# Side-chain substitutions in a minibinder against a PilT protein domain protein

The target was the PilT protein domain protein from Nostocales.

Target sequence: MLRAVADTHAVIWYIFGDSRLSTTAQNTIAQIASSGDQVAFSSITLAEIVYLSEKGRISPLTLERLLASVDTTDSLLLEVPFTRHIAEITDEY

Starting binder sequence: SLSEKMLELALRFLSLISELRMAIIDKEEDEDEDAYDKFFVKYGGLVITPEDLIDYIKEYIEAFEGEDPELIDELKNLLEEAKEEEKKEAAQ

A model of the two together, with the target as the first chain:
């Protein structure tokens, strides 16, 4: 079940084990993972990672690493499509 | 677990600030990377409770007041919805 929603920086810092992710956040994610539960992130995070990588602010391997994490069985991270963008495209008809 | 309403509110908030951060990165004349990076690093980045969401929205409104009035108005609407969700959960 979903236990939390993560912002882009939390996702990035988690997948690289970066100590900038607070001890409280690290412990919370570890507890969620040990329970077999999930942390959601918006599909917009994927777009933000591409922009950050293109601007040289994060590793160019970040997107690949995130997608590999999401594709594993019993993955901790769950991508949730942001329906606002989809609804705006649909309304243009 | 997260309620459906909390998931919706969190995704709406985080998507808005993700779009804002991407707009800042796209702005070629804006060399104030320290202001952006401070926001990117400053908060914990997990939304679990309505209180988390309320705190984050307030901090963002305070930081970006005067820069994008449409964004600020939308964040204020989200803040009110998060406060209503906090009341609903407390009444249980």
């Amino acid at each position: 079940m979903l236990r939390a929603v993560a912002d882009t920086h939390a996702v990035i810092w988690y997948i690289f084990g970066d100590s900038r992710l607070s001890t409280t956040a690290q412990n919370t994610i570890a507890q969620i993972a040990s329970s077999g539960d999930q942390v959601a992130f918006s599909s917009i995070t994927l777009a933000e990672i591409v922009y950050l990588s293109e601007k040289g602010r994060i590793s160019p391997l970040t997107l690949e690493r995130l997608l590999a994490s999401v594709d594993t069985t019993d993955s901790l991270l769950l991508e949730v499509p942001f329906t606002r963008h989809i609804a705006e495209i649909t309304d243009e008809y | 677990s997260l309620s459906e309403k909390m998931l919706e509110l969190a995704l709406r908030f985080l998507s808005l600030i993700s779009e804002l951060r991407m707009a800042i990165i796209d702005k070629e004349e804006d060399e104030d990377e320290d202001a952006y990076d401070k926001f990117f690093v400053k908060y914990g980045g997990l939304v679990i409770t309505p209180e988390d969401l309320i705190d984050y929205i307030k901090e963002y409104i305070e930081a970006f007041e005067g820069e994008d009035p449409e964004l600020i108005d939308e964040l204020k609407n989200l803040l009110e919805e998060a406060k209503e969700e906090e009341k609903k959960e407390a009444a249980q």

All structures and binding effects described here were computed, and none was measured.

## The binder's first helix and the loop beside target V5

Round 1 applied L7->V/R21->Y to the starting design, where binder L7 touched target L2 and binder R21 formed salt bridges with target D7 and E48. Predicted binding was stronger, and the variant became the reference. V7 still touched target L2, while Y21 lay against target D7 and hydrogen-bonded to it. The binder also shifted, gaining salt bridges to target R20 and R57. Its backbone pairing with target D7 and V5 slid from G45 and V47 to L46 and I48. The new placement may explain the gain, but neither substitution was tested alone.

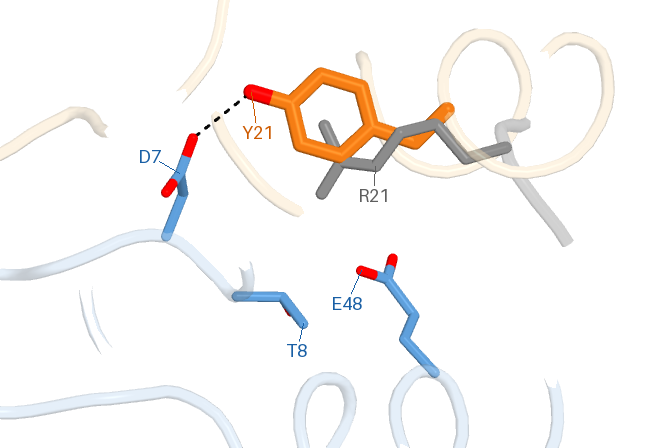
R21->Y beside target D7, T8 and E48, with the old side chain gray, the new one orange and target residues blue. Here and below, any dashes link polar atoms that lie close in one sampled model; the discussion ignores those that don't recur across predictions.

In round 2, I48->W replaced the binder loop residue whose backbone bonded to that of target V5. The modelled interface deteriorated sharply. W48 rested on target T28 without the backbone bond, and the binder moved, separating Y21 from target D7. The bulky indole probably suited this strand-like pairing less well than β-branched isoleucine.

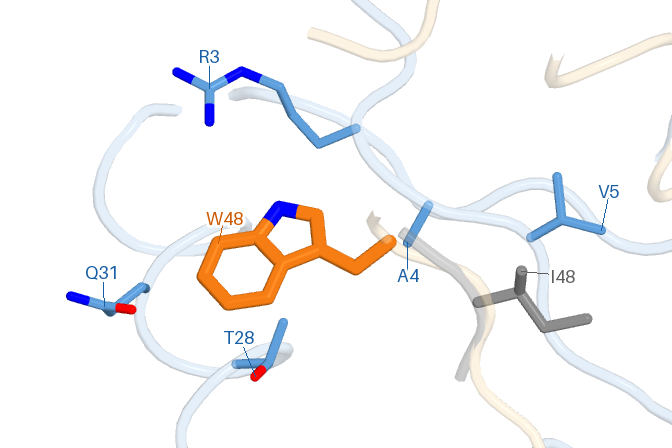
I48->W with target R3, A4, V5, T28 and Q31.

Round 3 tested M22->R at a first-helix position lying against target Y51. The substitution was predicted to be neutral and was not retained. Arginine kept the contact, plausibly because its long aliphatic stem can stand in for methionine, although polar links to target E48, K55 and R57 were lost elsewhere.

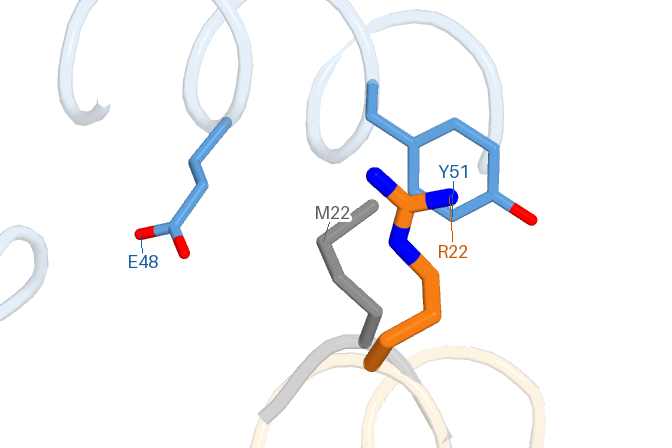
M22->R with target E48 and Y51.

## Around target H9, D7 and the V5 strand

Round 4 combined Y36->D/F40->Y in the binder's second helix. Y36 had hydrogen-bonded to target H9 and contacted H9, L52 and R57, while F40 lay against target H9 and W13. The calculation disfavored the pair. Y40 preserved the phenylalanine's contacts, but D36 offered only a salt bridge to target R57, and the binder shifted. Losing the ring at position 36 was a likely cause, though the effects were not separated.

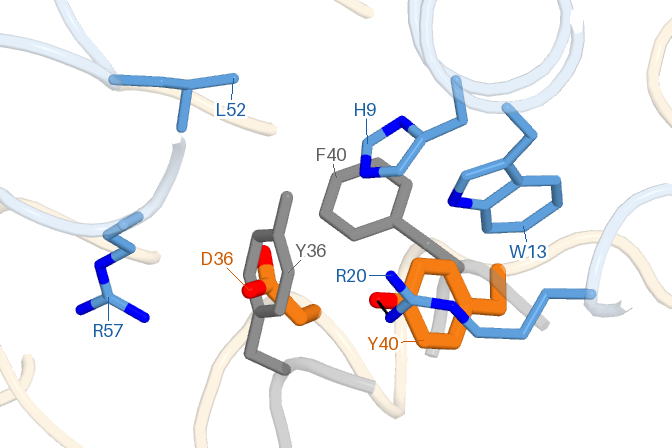
Y36->D/F40->Y with target H9, W13, R20, L52 and R57.

Round 5 introduced L46->N, where the binder's leucine touched target D7 and bonded to it through the backbone. The change was expected to reduce affinity. Asparagine kept those interactions and added a side-chain hydrogen bond to D7, while binder E29 lost its salt bridge to target R57. The new bond may not have repaid the cost of removing water from a polar amide.

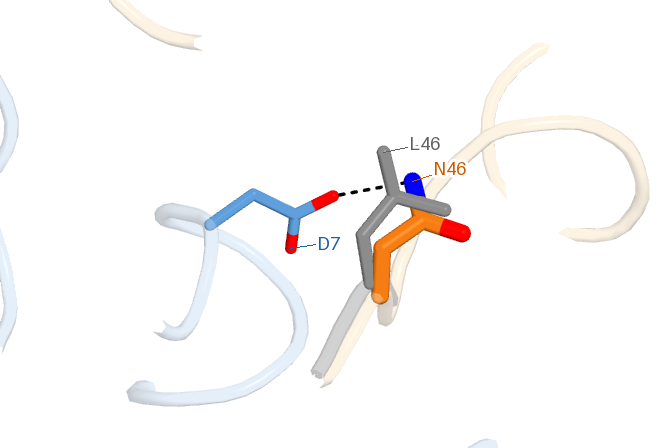
L46->N with target D7.

The substitutions in round 6 were I24->L/V47->I. Binder I24 only grazed target R57, whereas V47 sat against target A25, T28 and I29. Predicted binding weakened. I47 additionally reached target A6 and A10, L24 made no persistent contact, and binder I25 and E29 lost their bonds to target R57. Crowding at position 47 or altered helix packing at position 24 could have been responsible.

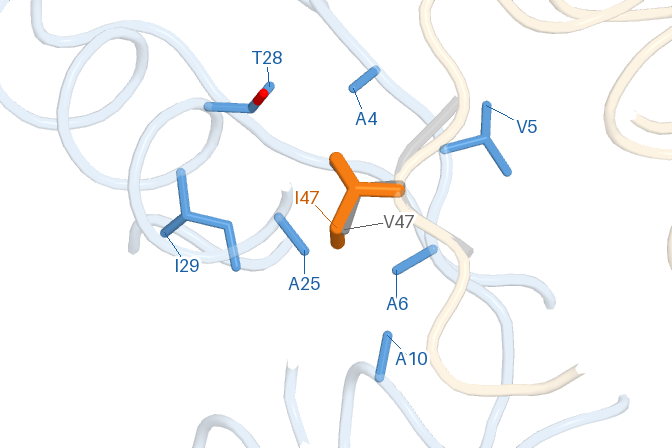
V47->I with target A4, V5, A6, A10, A25, T28 and I29.

Round 7 paired L2->G/L14->M. In the reference, binder L2 had no lasting target contact and L14 touched target D7. The modelled interface was essentially unchanged in quality, so the reference stood. G2 remained unengaged, and M14 extended to target V5 and A6, a gain perhaps offset by lost contacts with target K55 and R57.

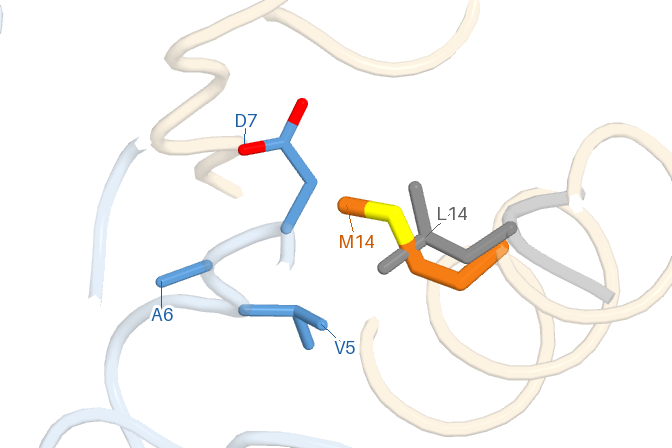
L14->M with target V5, A6 and D7.

Round 8 returned to the binder residue paired with the target V5 backbone, using I48->Q. This was predicted to be deleterious. Like tryptophan, glutamine gave up the pairing and settled on target T28, and the binder shifted, breaking the bond from Y21 to target D7. A flexible polar side chain apparently held the loop less well than isoleucine.

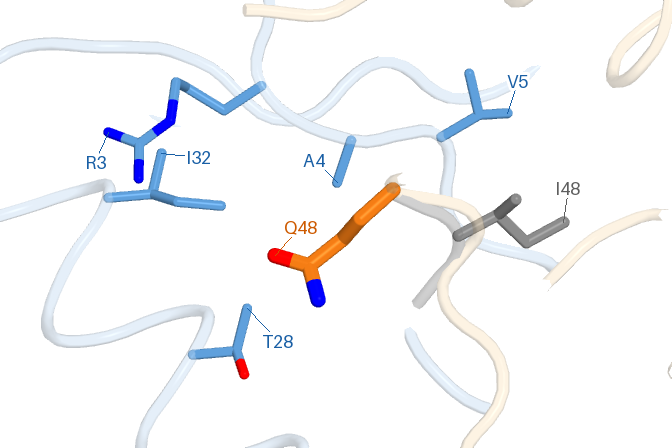
I48->Q with target R3, A4, V5, T28 and I32.

In round 9, I48->F altered the same backbone partner of target V5. Again, predicted binding was weaker. F48 kept the backbone bond and also packed against V5, but binder L11 lost its own contact with that residue, possibly displaced by the ring. Together, the variants at position 48 suggested that isoleucine's compact, branched shape mattered beyond hydrophobicity alone.

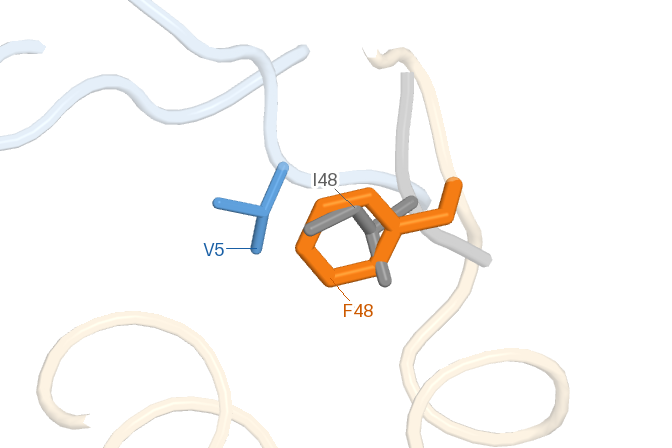
I48->F with target V5.

Round 10 made Y36->F, removing the hydroxyl from the binder residue that bonded to target H9 and touched H9, L52 and R57. A large loss of affinity was expected. F36 stayed against L52 and R57 but left H9, and binder Y21 detached from target D7. Because aspartate had also lost H9, the ring and hydroxyl probably worked together to anchor this region.

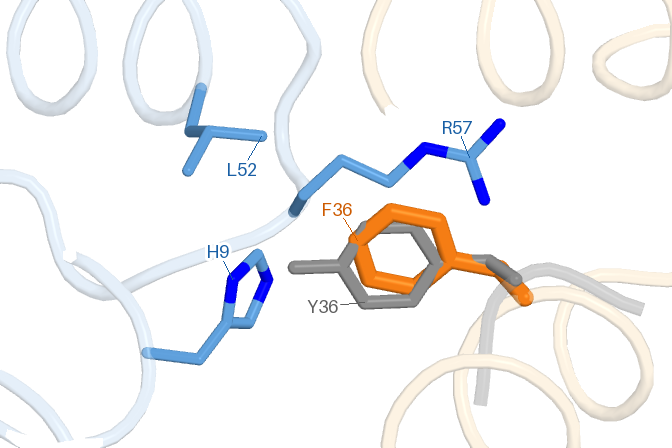
Y36->F with target H9, L52 and R57.

## The binder's N-terminus and helices

In round 11, A10->R enlarged a binder residue that faced target V5. The calculation strongly disfavored it. R10 still touched V5, but binder I25 and D26, farther along the helix, lost contacts with target Y51, K55 and R57. A long charged side chain beside a nonpolar valine likely disturbed the seating of the helix.

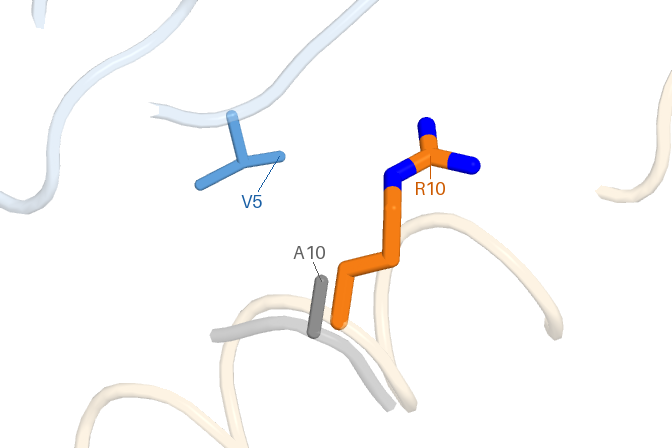
A10->R with target V5.

Round 12 examined L11->I/L14->F. Binder L11 had contacted target V5, S42 and V80, and L14 had contacted target D7. The pair was predicted to be neutral and was set aside. I11 touched target S42 and F82, while F14 covered target V5, A6 and D7. The hydrophobic packing seemed to be redistributed without net benefit.

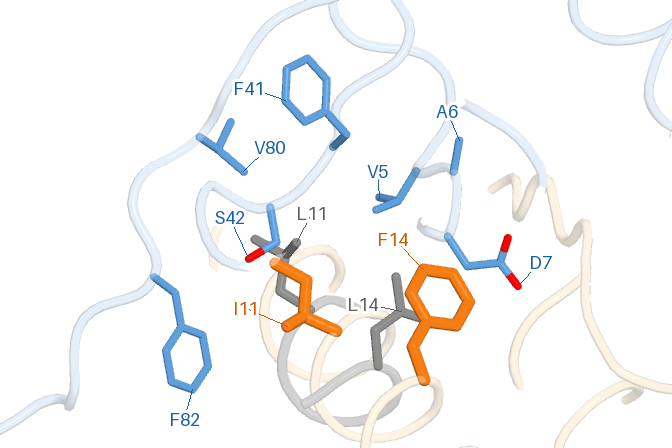
L11->I/L14->F with target V5, A6, D7, F41, S42, V80 and F82.

Round 13 tested L2->M, at a binder position that had lacked stable target contact since round 1. The modelled interface improved, and this variant became the reference. M2 formed a backbone hydrogen bond with target L2 and lay along target R3, A4 and V5. Elsewhere, binder E33 replaced E29 as the salt-bridge partner of target R57. Methionine's flexible, unbranched chain probably let the N-terminus settle back against the target strand.

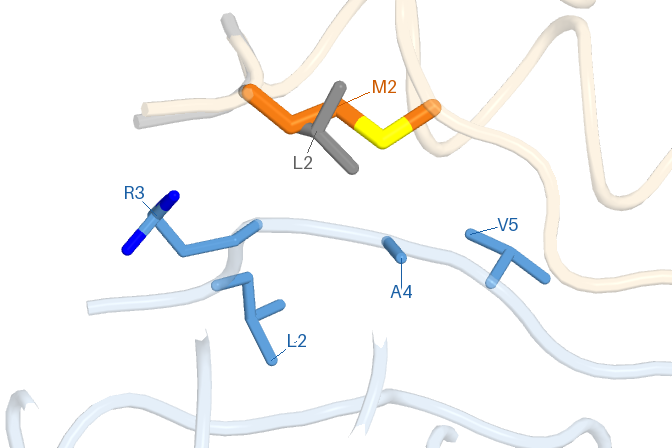
L2->M with target L2, R3, A4 and V5.

Round 14 shortened a binder side chain that only brushed target R57, through I24->V. Predicted binding was about the same, and the reference was kept. Valine made equally marginal contact, consistent with a peripheral position.

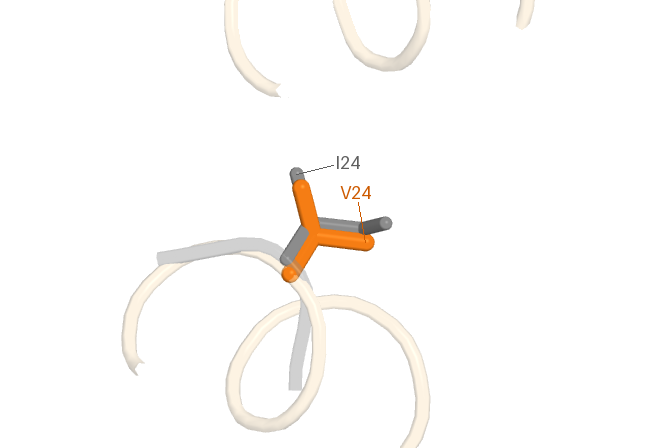
I24->V, with no target residue near enough to be drawn.

Round 15 combined L14->N/N77->K. Binder L14 lay against target D7, while N77, in the fourth helix, had no steady target contact. The pair was predicted to be strongly deleterious. N14 hydrogen-bonded to the backbone of target A6 and K77 remained unengaged, but the binder shifted and Y21 lost target D7. Since variants carrying methionine or phenylalanine at position 14 had been tolerated, lost hydrophobic bulk was the likelier cause, although it was not isolated.

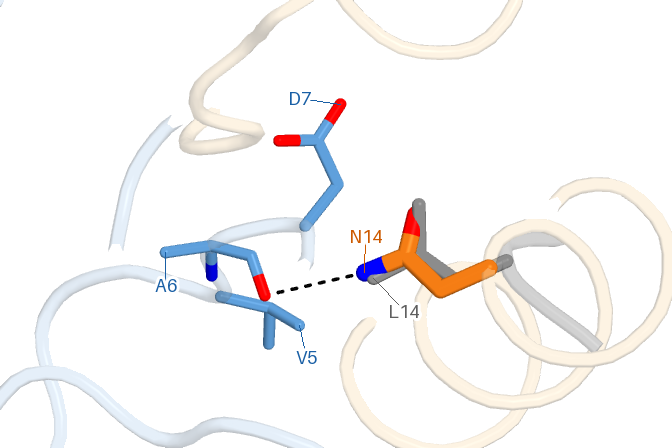
L14->N with target V5, A6 and D7.

In round 16, K5->R/E74->Q changed binder residues in the first and fourth helices, neither in sustained contact with the target. The calculation showed no clear preference, and the pair was not adopted. Both new side chains also stayed off the interface, which plausibly explained the result.

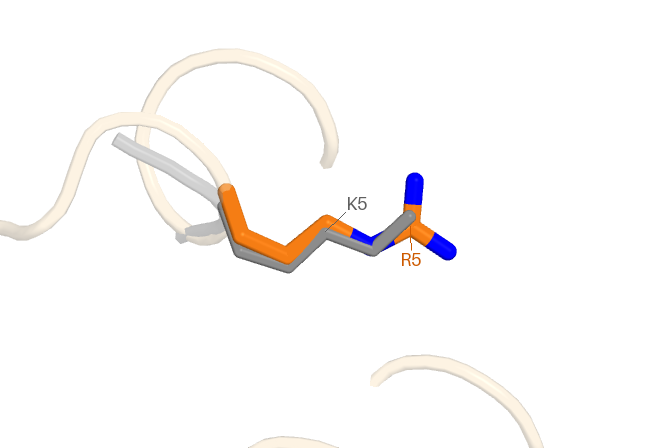
K5->R, with no target residue near enough to be drawn.

## The resulting interface

The best design was the round 13 reference, carrying L2->M/L7->V/R21->Y. Its interface was modelled with confidence, and its predicted binding was stronger than that of the starting design.

Final binder sequence: SMSEKMVELALRFLSLISELYMAIIDKEEDEDEDAYDKFFVKYGGLVITPEDLIDYIKEYIEAFEGEDPELIDELKNLLEEAKEEEKKEAAQ

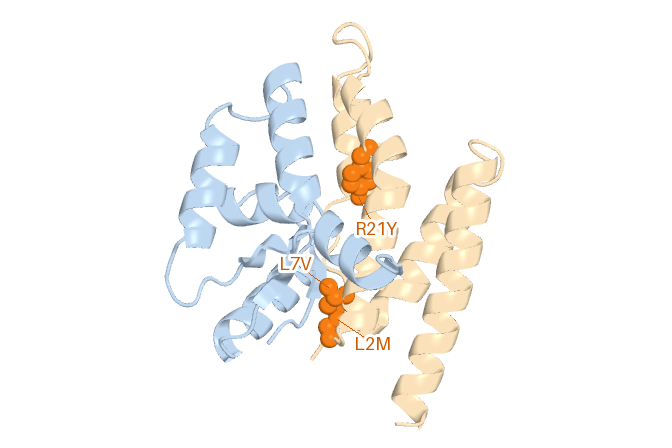
The final complex, with the target pale blue, the binder pale orange and side chains that differ from the start as orange spheres.

The predictions favored a binder that paired its backbone with target L2, V5 and D7, using methionine at position 2, leucine at 46 and isoleucine at 48. Along the first helix, they favored a small residue at position 10 and hydrophobic residues at 11 and 14, with some latitude in shape. They also favored tyrosines at 21 and 36, hydrogen-bonded to target D7 and H9 respectively, although Y21 was only introduced together with V7. Around these, binder F40 covered target H9 and W13, V47 sat against target A25, T28 and I29, and acidic residues met target R20, K55 and R57. Position 22 accepted methionine or arginine against target Y51.

The changes to avoid, according to the predictions, were aromatic residues or glutamine at binder position 48, arginine at 10, loss of the Y36 hydroxyl, and asparagine at 46 and probably at 14. An added contact or hydrogen bond did not by itself improve predicted binding, and several disfavored variants shared the loss of the link between binder Y21 and target D7.